# Nanobody design against a heavy metal-associated domain-containing protein

The target was a heavy metal-associated domain-containing protein from Eubacteriales.

Target sequence: MGFKSKMVDKLIKFKVYKYVPGKVIIEMKCLKMISSKHRNYEIFLQRAIMKLKGVTKIEFDLYKGYATINYDENKQNKENIIKWIGSVKSIGIDNLDLIRSYGDKNLDYVVEVIEKKLDKESKKYMLK

Starting nanobody, numbered sequentially along the chain: QVQLVESGGGSVQAGGSLRLSCAASGRISGISAFAWFRQAPGKERENVAVIAWEVDETYYAESVKGRFTISRDNAKNTVYLQMNSLKPEDTAVYYCAAMYFNLSDDLGPSDFDYWGQGTQVTVSS

In silico complex, binder last:
């Protein structure tokens, strides 16, 4: 695992900044590292997190390092959302070579390859 | 919008030591890593060492492992390169560089977004 992968693994630690029913705000310092040259990373991360049933919206504040997640409390809870974010991070790290090779050229291909892994993993966090 | 200023270069005999400093100012928020590069006359600029800004991760070129140490003081927005057991082949202009995160599989000059003006290190035999 190279320098950038090791750095990412440590940078993607996160914590709950604020919680109200149906909305959780996560502080993730790694969001502040996304540059304008790599805006596709933001799009990819949004698509991945939205795969979890019950998540209705996600917004990033890249300057402050916040992710705001809205969800349907009948379909999902805060604890599973936090675990899901952890799983998305792990799958992304395990597949960094694929993302590096194709992320700028063909985001849809990268999402398709990783989507099967995300679909399998997301079932662990369904309420019903 | 990030400025980098190197200091600490100079002349030293082989076997000696030098410590380089890189003072960073401006919009540091978002910088993922700092690096030292060097360029000897007639050669391409090469990565010497990299340090992540927010976590404990470093990289060293094989030619300097065990002799050079990259470190940081986040409170002072400063990065250091401690160079021990210096050899004549370490003679070069040393540059501080900073990067936003990217997923390229390389740590080359094109991966770094901001650069200092450089400081000369000369190692005599």

All structures and binding effects described here are computed predictions, and none is an experimental result.

## CDR1 and CDR3 near the target's Met33 and Arg100

Serine 32 to glutamate: predicted binding held steady against the starting design. In CDR1, Ser32 had rested against the target's Met7 and Met33. The glutamate kept Met7, gave up Met33 and formed a salt bridge with the target's Lys4. The nanobody's Glu54 also gained polar contacts, while CDR3 lost packing against the target's Lys4, Val8 and Tyr41. These gains and losses may have cancelled, and the starting design remained the baseline.

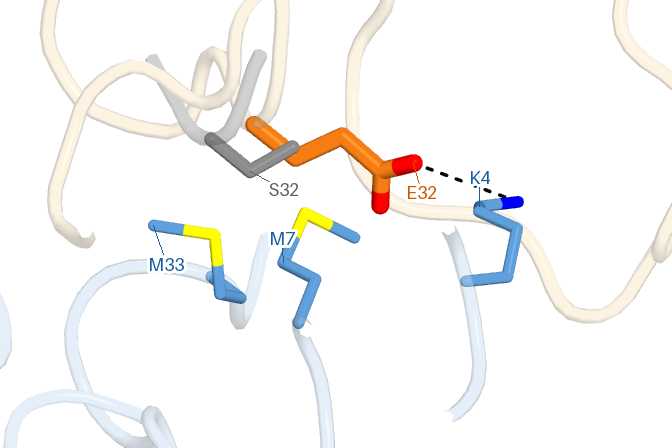
Serine 32 to glutamate beside the target's Lys4, Met7 and Met33, with the old side chain in gray, the new one in orange and target residues in blue. Dashes in these pictures mark polar contacts in a single prediction; only those that persist from model to model count as bonds in the text.

The verdict on phenylalanine 101 to asparagine was reduced predicted binding. This CDR3 ring had lain against the target's Met7, Val8 and Met33, and its backbone had hydrogen bonded to that of Met33. The variant could not be placed reliably on the target, so its contacts were unknown. A small polar amide was probably a poor partner for such a hydrophobic patch. Phe101 was retained.

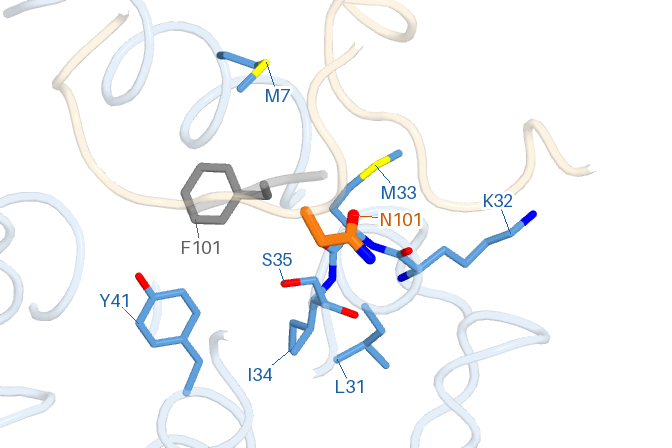
Phenylalanine 101 to asparagine, overlaid near the target's Met7, Met33 and Tyr41.

Aspartate 105 to leucine was evaluated for its effect on binding, and the computed call was unfavorable. Asp105, in CDR3, had sat against the target's Arg100, though without a salt bridge. No dependable complex emerged for the leucine variant. Losing a negative charge beside a basic surface may have mattered, but the single original contact explained little. The baseline was unchanged.

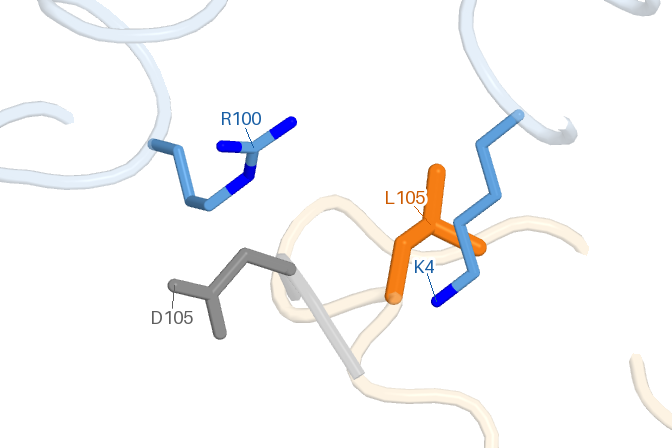
Aspartate 105 to leucine, overlaid near the target's Lys4 and Arg100.

## CDR2 and CDR1 near the target's Lys10 and Lys32

The predicted effect of aspartate 56 to leucine on binding, judged against the baseline, was an improvement. Both residues hydrogen bonded to the target's Lys10 through the CDR2 backbone, an interaction that needs no particular side chain. Nearby, the nanobody's Glu54 gained packing and a salt bridge with the target's Lys32, while its Leu103 lost packing against the target's Tyr41. Any benefit therefore seemed indirect, perhaps a small shift in how the loop sat. The Leu56 variant became the baseline.

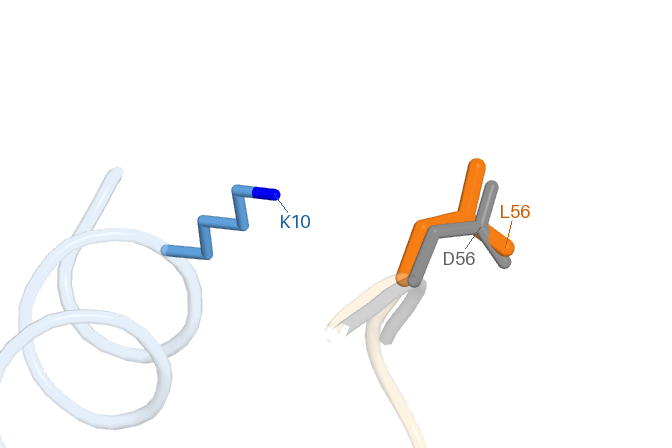
Aspartate 56 to leucine, overlaid beside the target's Lys10.

Glutamate 57 to glycine together with leucine 107 to isoleucine: predicted binding deteriorated sharply. In CDR2, Glu57 had lain along the target's Phe3 and Lys6 and formed a salt bridge with Lys10. In CDR3, Leu107 had touched the target's Phe3 and Lys4. The double variant yielded no trustworthy binding position. Glycine removed both a charge and a packing surface, while isoleucine moved a branch closer to the backbone, and the loss could not be assigned to either alone. Neither substitution was kept.

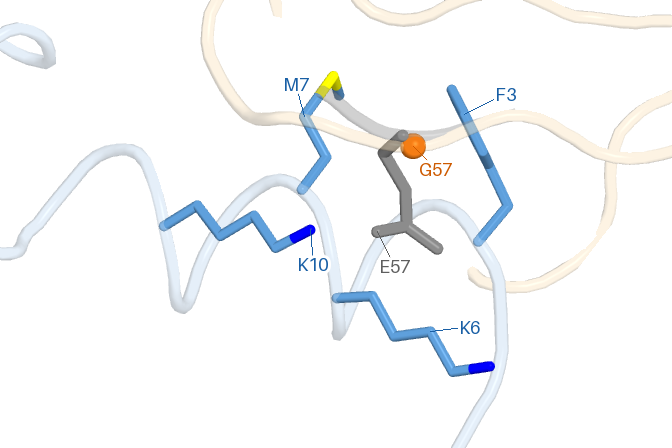
Glutamate 57 to glycine, overlaid near the target's Phe3, Lys6, Met7 and Lys10.

The verdict on glycine 30 to serine was improved predicted binding. Either residue only grazed the target's Lys32 and Met33, so the differences lay elsewhere. The nanobody's Arg27 gained hydrogen bonds to the target backbone at Lys32 and Tyr63, along with packing against Tyr63, although its Ser32, Ala33 and Glu54 each lost some packing. Serine allows fewer backbone conformations than glycine and may have steadied CDR1 in a shape that suited Arg27. Ser30 joined Leu56 in the baseline.

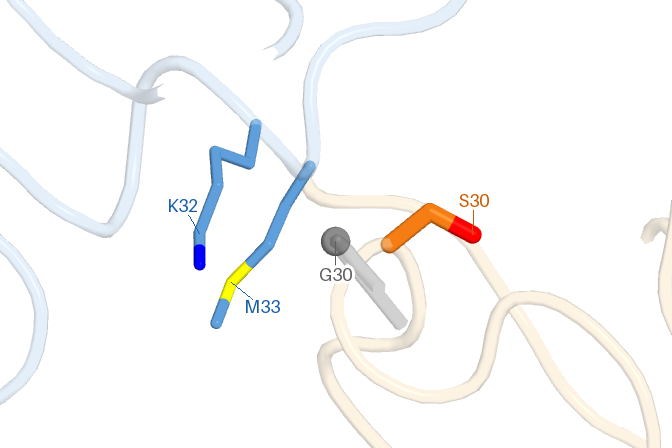
Glycine 30 to serine, overlaid beside the target's Lys32 and Met33.

## Along the target's N-terminal helix

Serine 104 to lysine was assessed next, and the call on predicted binding was unfavorable. Ser104, in CDR3, had hydrogen bonded to the target's Lys4 through both its backbone and its side chain. The lysine kept only the backbone bond and formed a salt bridge with the target's Asp104. Farther away, the nanobody's Arg27 lost both of its hydrogen bonds to the target backbone. The new ion pair apparently did not compensate, perhaps because it brought a positive charge near the target's Lys4 and Arg100. Ser104 stayed.

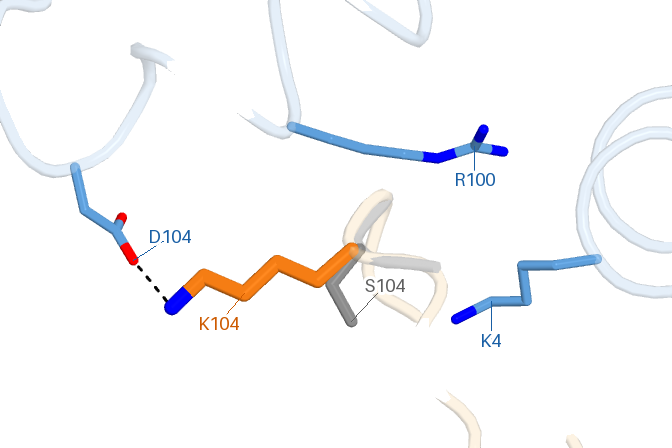
Serine 104 to lysine among the target's Lys4, Arg100 and Asp104.

The modelled effect of glutamate 57 to aspartate on binding was a large reduction. In the baseline, Glu57 stretched across the target's Phe3, Lys6 and Lys10 and paired with the charge of Lys10. With aspartate, the complex could not be modelled with confidence. Since the charge was the same and the side chain was just one methylene shorter, reach appeared to be important here. This also made the earlier glycine a plausible cause of that double variant's decline, without clearing the isoleucine. Glu57 was retained.

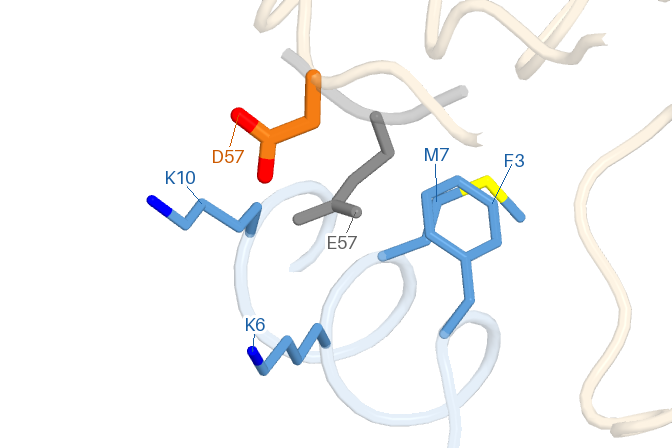
Glutamate 57 to aspartate near the target's Phe3, Lys6, Met7 and Lys10.

Phenylalanine 101 to isoleucine: predicted binding improved over the baseline. By this stage the ring touched the target's Val8, Leu11, Ile12 and Met33. Isoleucine touched only Leu11 and Met33 but preserved the backbone hydrogen bond with Met33. The nanobody's Ser32 and Ala33 recovered their packing on the target's Met7 and Phe3, respectively, while a few other contacts of Ala33 and Leu103 disappeared. Taken with the asparagine result, this suggested that the site needed a hydrophobic side chain, and that a compact one let CDR1 settle more comfortably. Ile101 was carried forward.

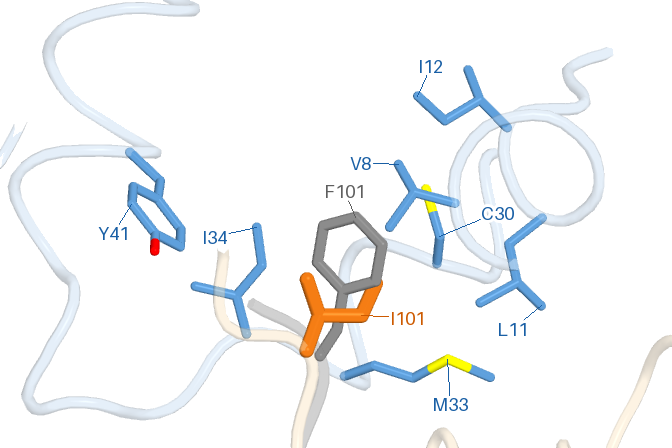
Phenylalanine 101 to isoleucine beside the target's Val8, Leu11, Ile12 and Met33.

The verdict on serine 32 to alanine was essentially unchanged predicted binding. Both side chains rested on the target's Met7, and no other contact changed. The serine hydroxyl thus appeared to contribute little. The baseline kept Ser32.

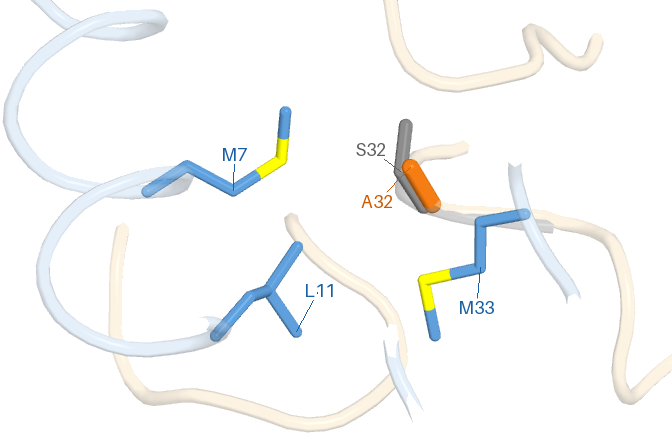
Serine 32 to alanine near the target's Met7, Leu11 and Met33.

Serine 32 to phenylalanine was evaluated against the same baseline, and the computed call on binding was strongly unfavorable. Where serine had touched only the target's Met7, the ring also reached Val8, Leu11 and Met33. However, the nanobody's Ala33 lost the target's Phe3, its Val55 lost Met7, and its Leu56 lost the backbone hydrogen bond to Lys10. The ring probably wedged the neighboring loops out of position. Serine, alanine and the flexible glutamate had all been accommodated, which pointed to rigid bulk as the difficulty. The variant was dropped.

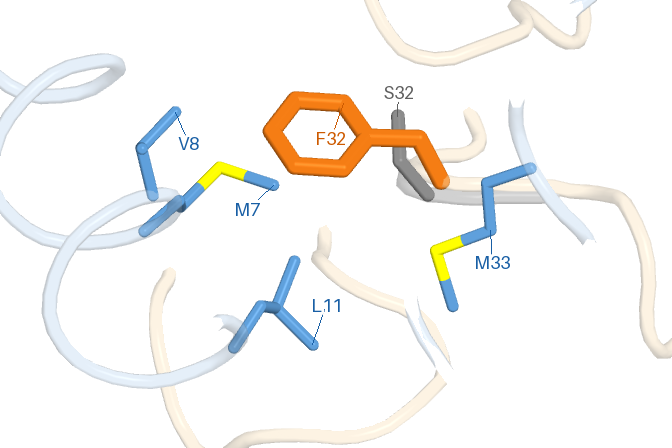
Serine 32 to phenylalanine among the target's Met7, Val8, Leu11 and Met33.

The predicted effect of leucine 56 back to aspartate, combined with leucine 107 to aspartate, was an improvement in binding. Position 56 again kept its backbone hydrogen bond to the target's Lys10. Position 107 traded packing on the target's Phe3 and Lys4 for salt bridges with Lys4 and Arg100. The nanobody's Asn102 switched to bonding Lys4 through its backbone and gained contact with the target's His38, and its Leu103 regained the target's Leu96. A carboxylate between two basic residues offered a plausible explanation, but neither substitution was tested alone in this background. Both entered the baseline.

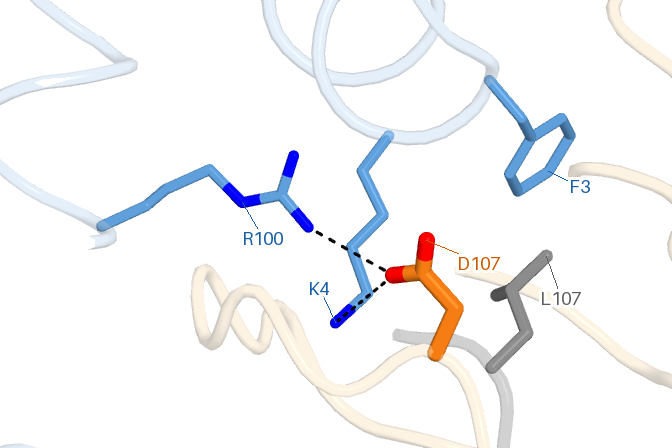
Leucine 107 to aspartate near the target's Phe3, Lys4 and Arg100.

## CDR3 near the target's Tyr41 and Lys4, and CDR2 at Phe3

Leucine 103 to alanine: predicted binding fell far below the baseline. Leu103 had packed against the target's Tyr41 and Leu96 while its backbone hydrogen bonded to Tyr41 and Arg100. Alanine made only glancing contact in this region and kept neither bond. The adjacent Asn102 also lost the target's His38, and Arg27 in CDR1 lost its hydrogen bond to the target's Tyr63. The leucine side chain seemed to act as an anchor that held the CDR3 backbone within bonding distance. It was retained.

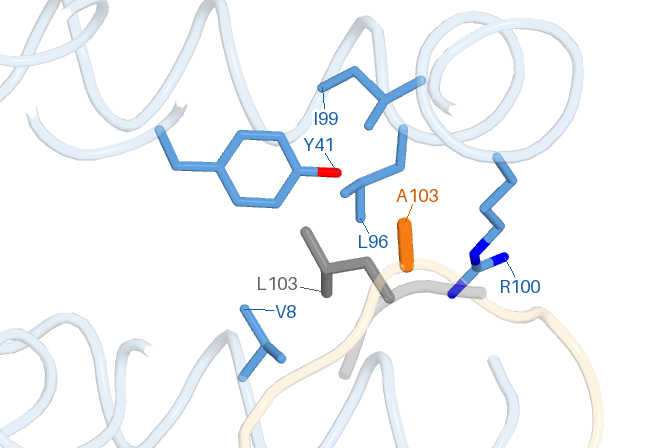
Leucine 103 to alanine near the target's Tyr41, Leu96, Ile99 and Arg100.

The verdict on aspartate 111 to isoleucine was greatly reduced predicted binding. In the baseline, this CDR3 aspartate formed a salt bridge with the target's Lys4, and without it no reliable arrangement of the two proteins was found. Isoleucine could not pair with the lysine, and its branched side chain may also have disturbed the loop. Asp111 stayed.

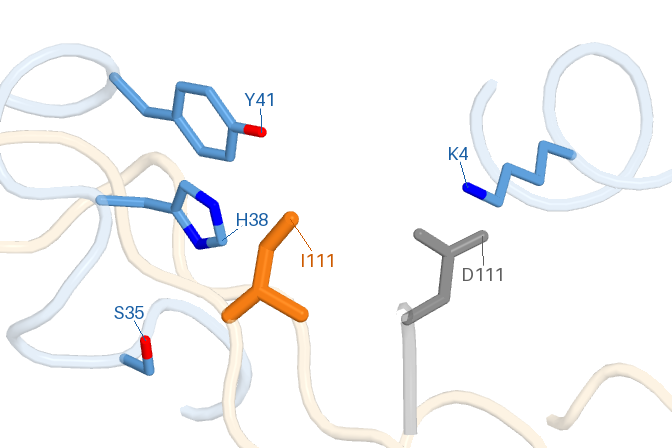
Aspartate 111 to isoleucine, overlaid near the target's Lys4, Ser35, His38 and Tyr41.

Asparagine 102 to threonine was examined for its effect on binding, and the modelled call was unfavorable. Asn102 had touched the target's His38 and hydrogen bonded to Lys4 through its backbone. Threonine merely rested against Lys4, and the salt bridge from the nanobody's Asp107 to the target's Arg100 was lost too. Branching close to the backbone may have distorted this stretch of CDR3. The substitution was not kept.

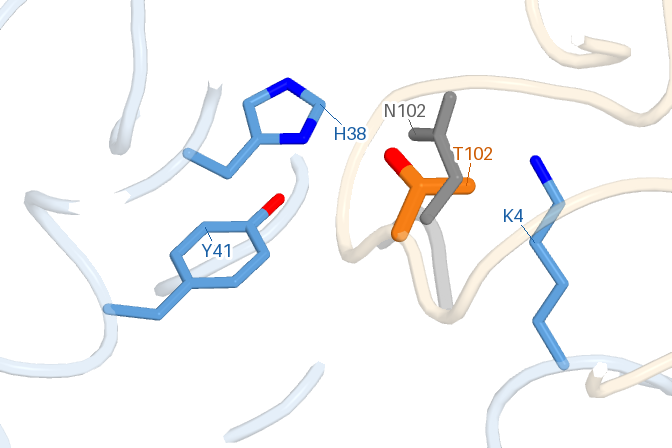
Asparagine 102 to threonine near the target's Lys4, His38 and Tyr41.

The computed effect of tyrosine 59 to serine on binding was neutral. Both residues, at the edge of CDR2, touched the target's Phe3, and the variant added a salt bridge between the nanobody's Asp105 and the target's Arg100. The aromatic ring appeared dispensable, or its loss was offset by that bridge. The baseline kept Tyr59.

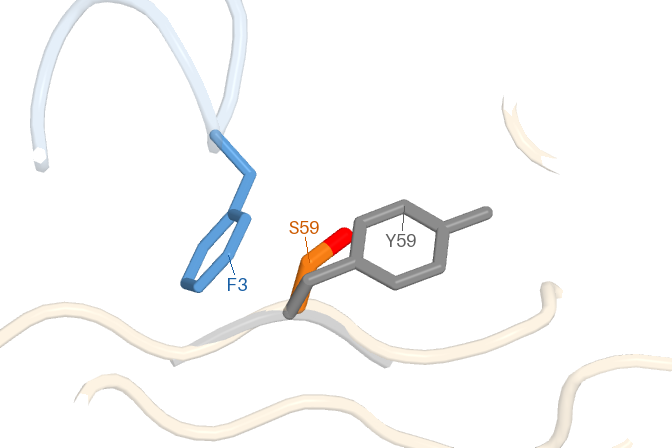
Tyrosine 59 to serine beside the target's Phe3.

## The whole interface

The best design overall differed from the start by glycine 30 to serine, phenylalanine 101 to isoleucine and leucine 107 to aspartate, with position 56 back at its original aspartate. It was predicted to bind far better than the starting nanobody, and its interface was modelled with confidence.

Final nanobody: QVQLVESGGGSVQAGGSLRLSCAASGRISSISAFAWFRQAPGKERENVAVIAWEVDETYYAESVKGRFTISRDNAKNTVYLQMNSLKPEDTAVYYCAAMYINLSDDDGPSDFDYWGQGTQVTVSS

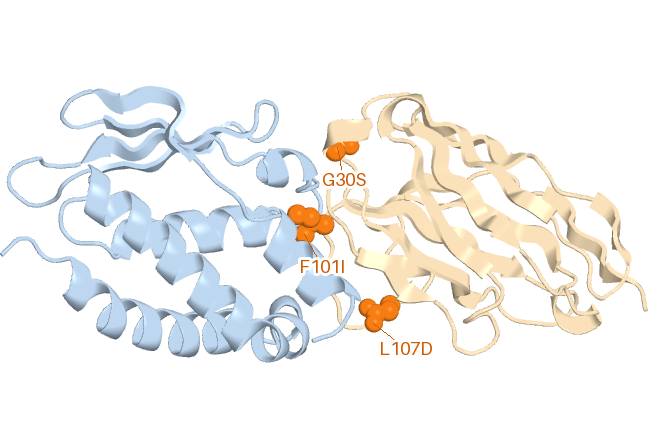
The whole final complex, with the target in pale blue, the nanobody in pale orange and the side chains that differ from the start as orange spheres.

The predictions favored a binder that met this target's basic residues with well-placed acids and its hydrophobic patches with aliphatic side chains. Glu57 needed its full length to reach the target's Lys10. The target's Lys4 was a hub, engaged by the nanobody's Asp107 and Asp111 and by hydrogen bonds from Asn102 and Ser104, with Asp107 also bridging to the target's Arg100. Aspartate was preferred to leucine at nearby position 105. The favored hydrophobic anchors were Ile101, against the target's Leu11 and Met33, and Leu103, against its Tyr41 and Leu96. In CDR1, serine at position 30 went with Arg27 bonding to the target backbone, while position 32 accepted a small or flexible residue. Positions 56 and 59 appeared less demanding.

The models argued against shortening the nanobody's Glu57 or Leu103, replacing Asp105 or Asp111 with a hydrophobic residue, and placing a polar amide at 101, threonine at 102, a positive charge at 104 or a bulky ring at 32. They did not reward a new contact at the substituted position when it came at the cost of interactions in the surrounding loops.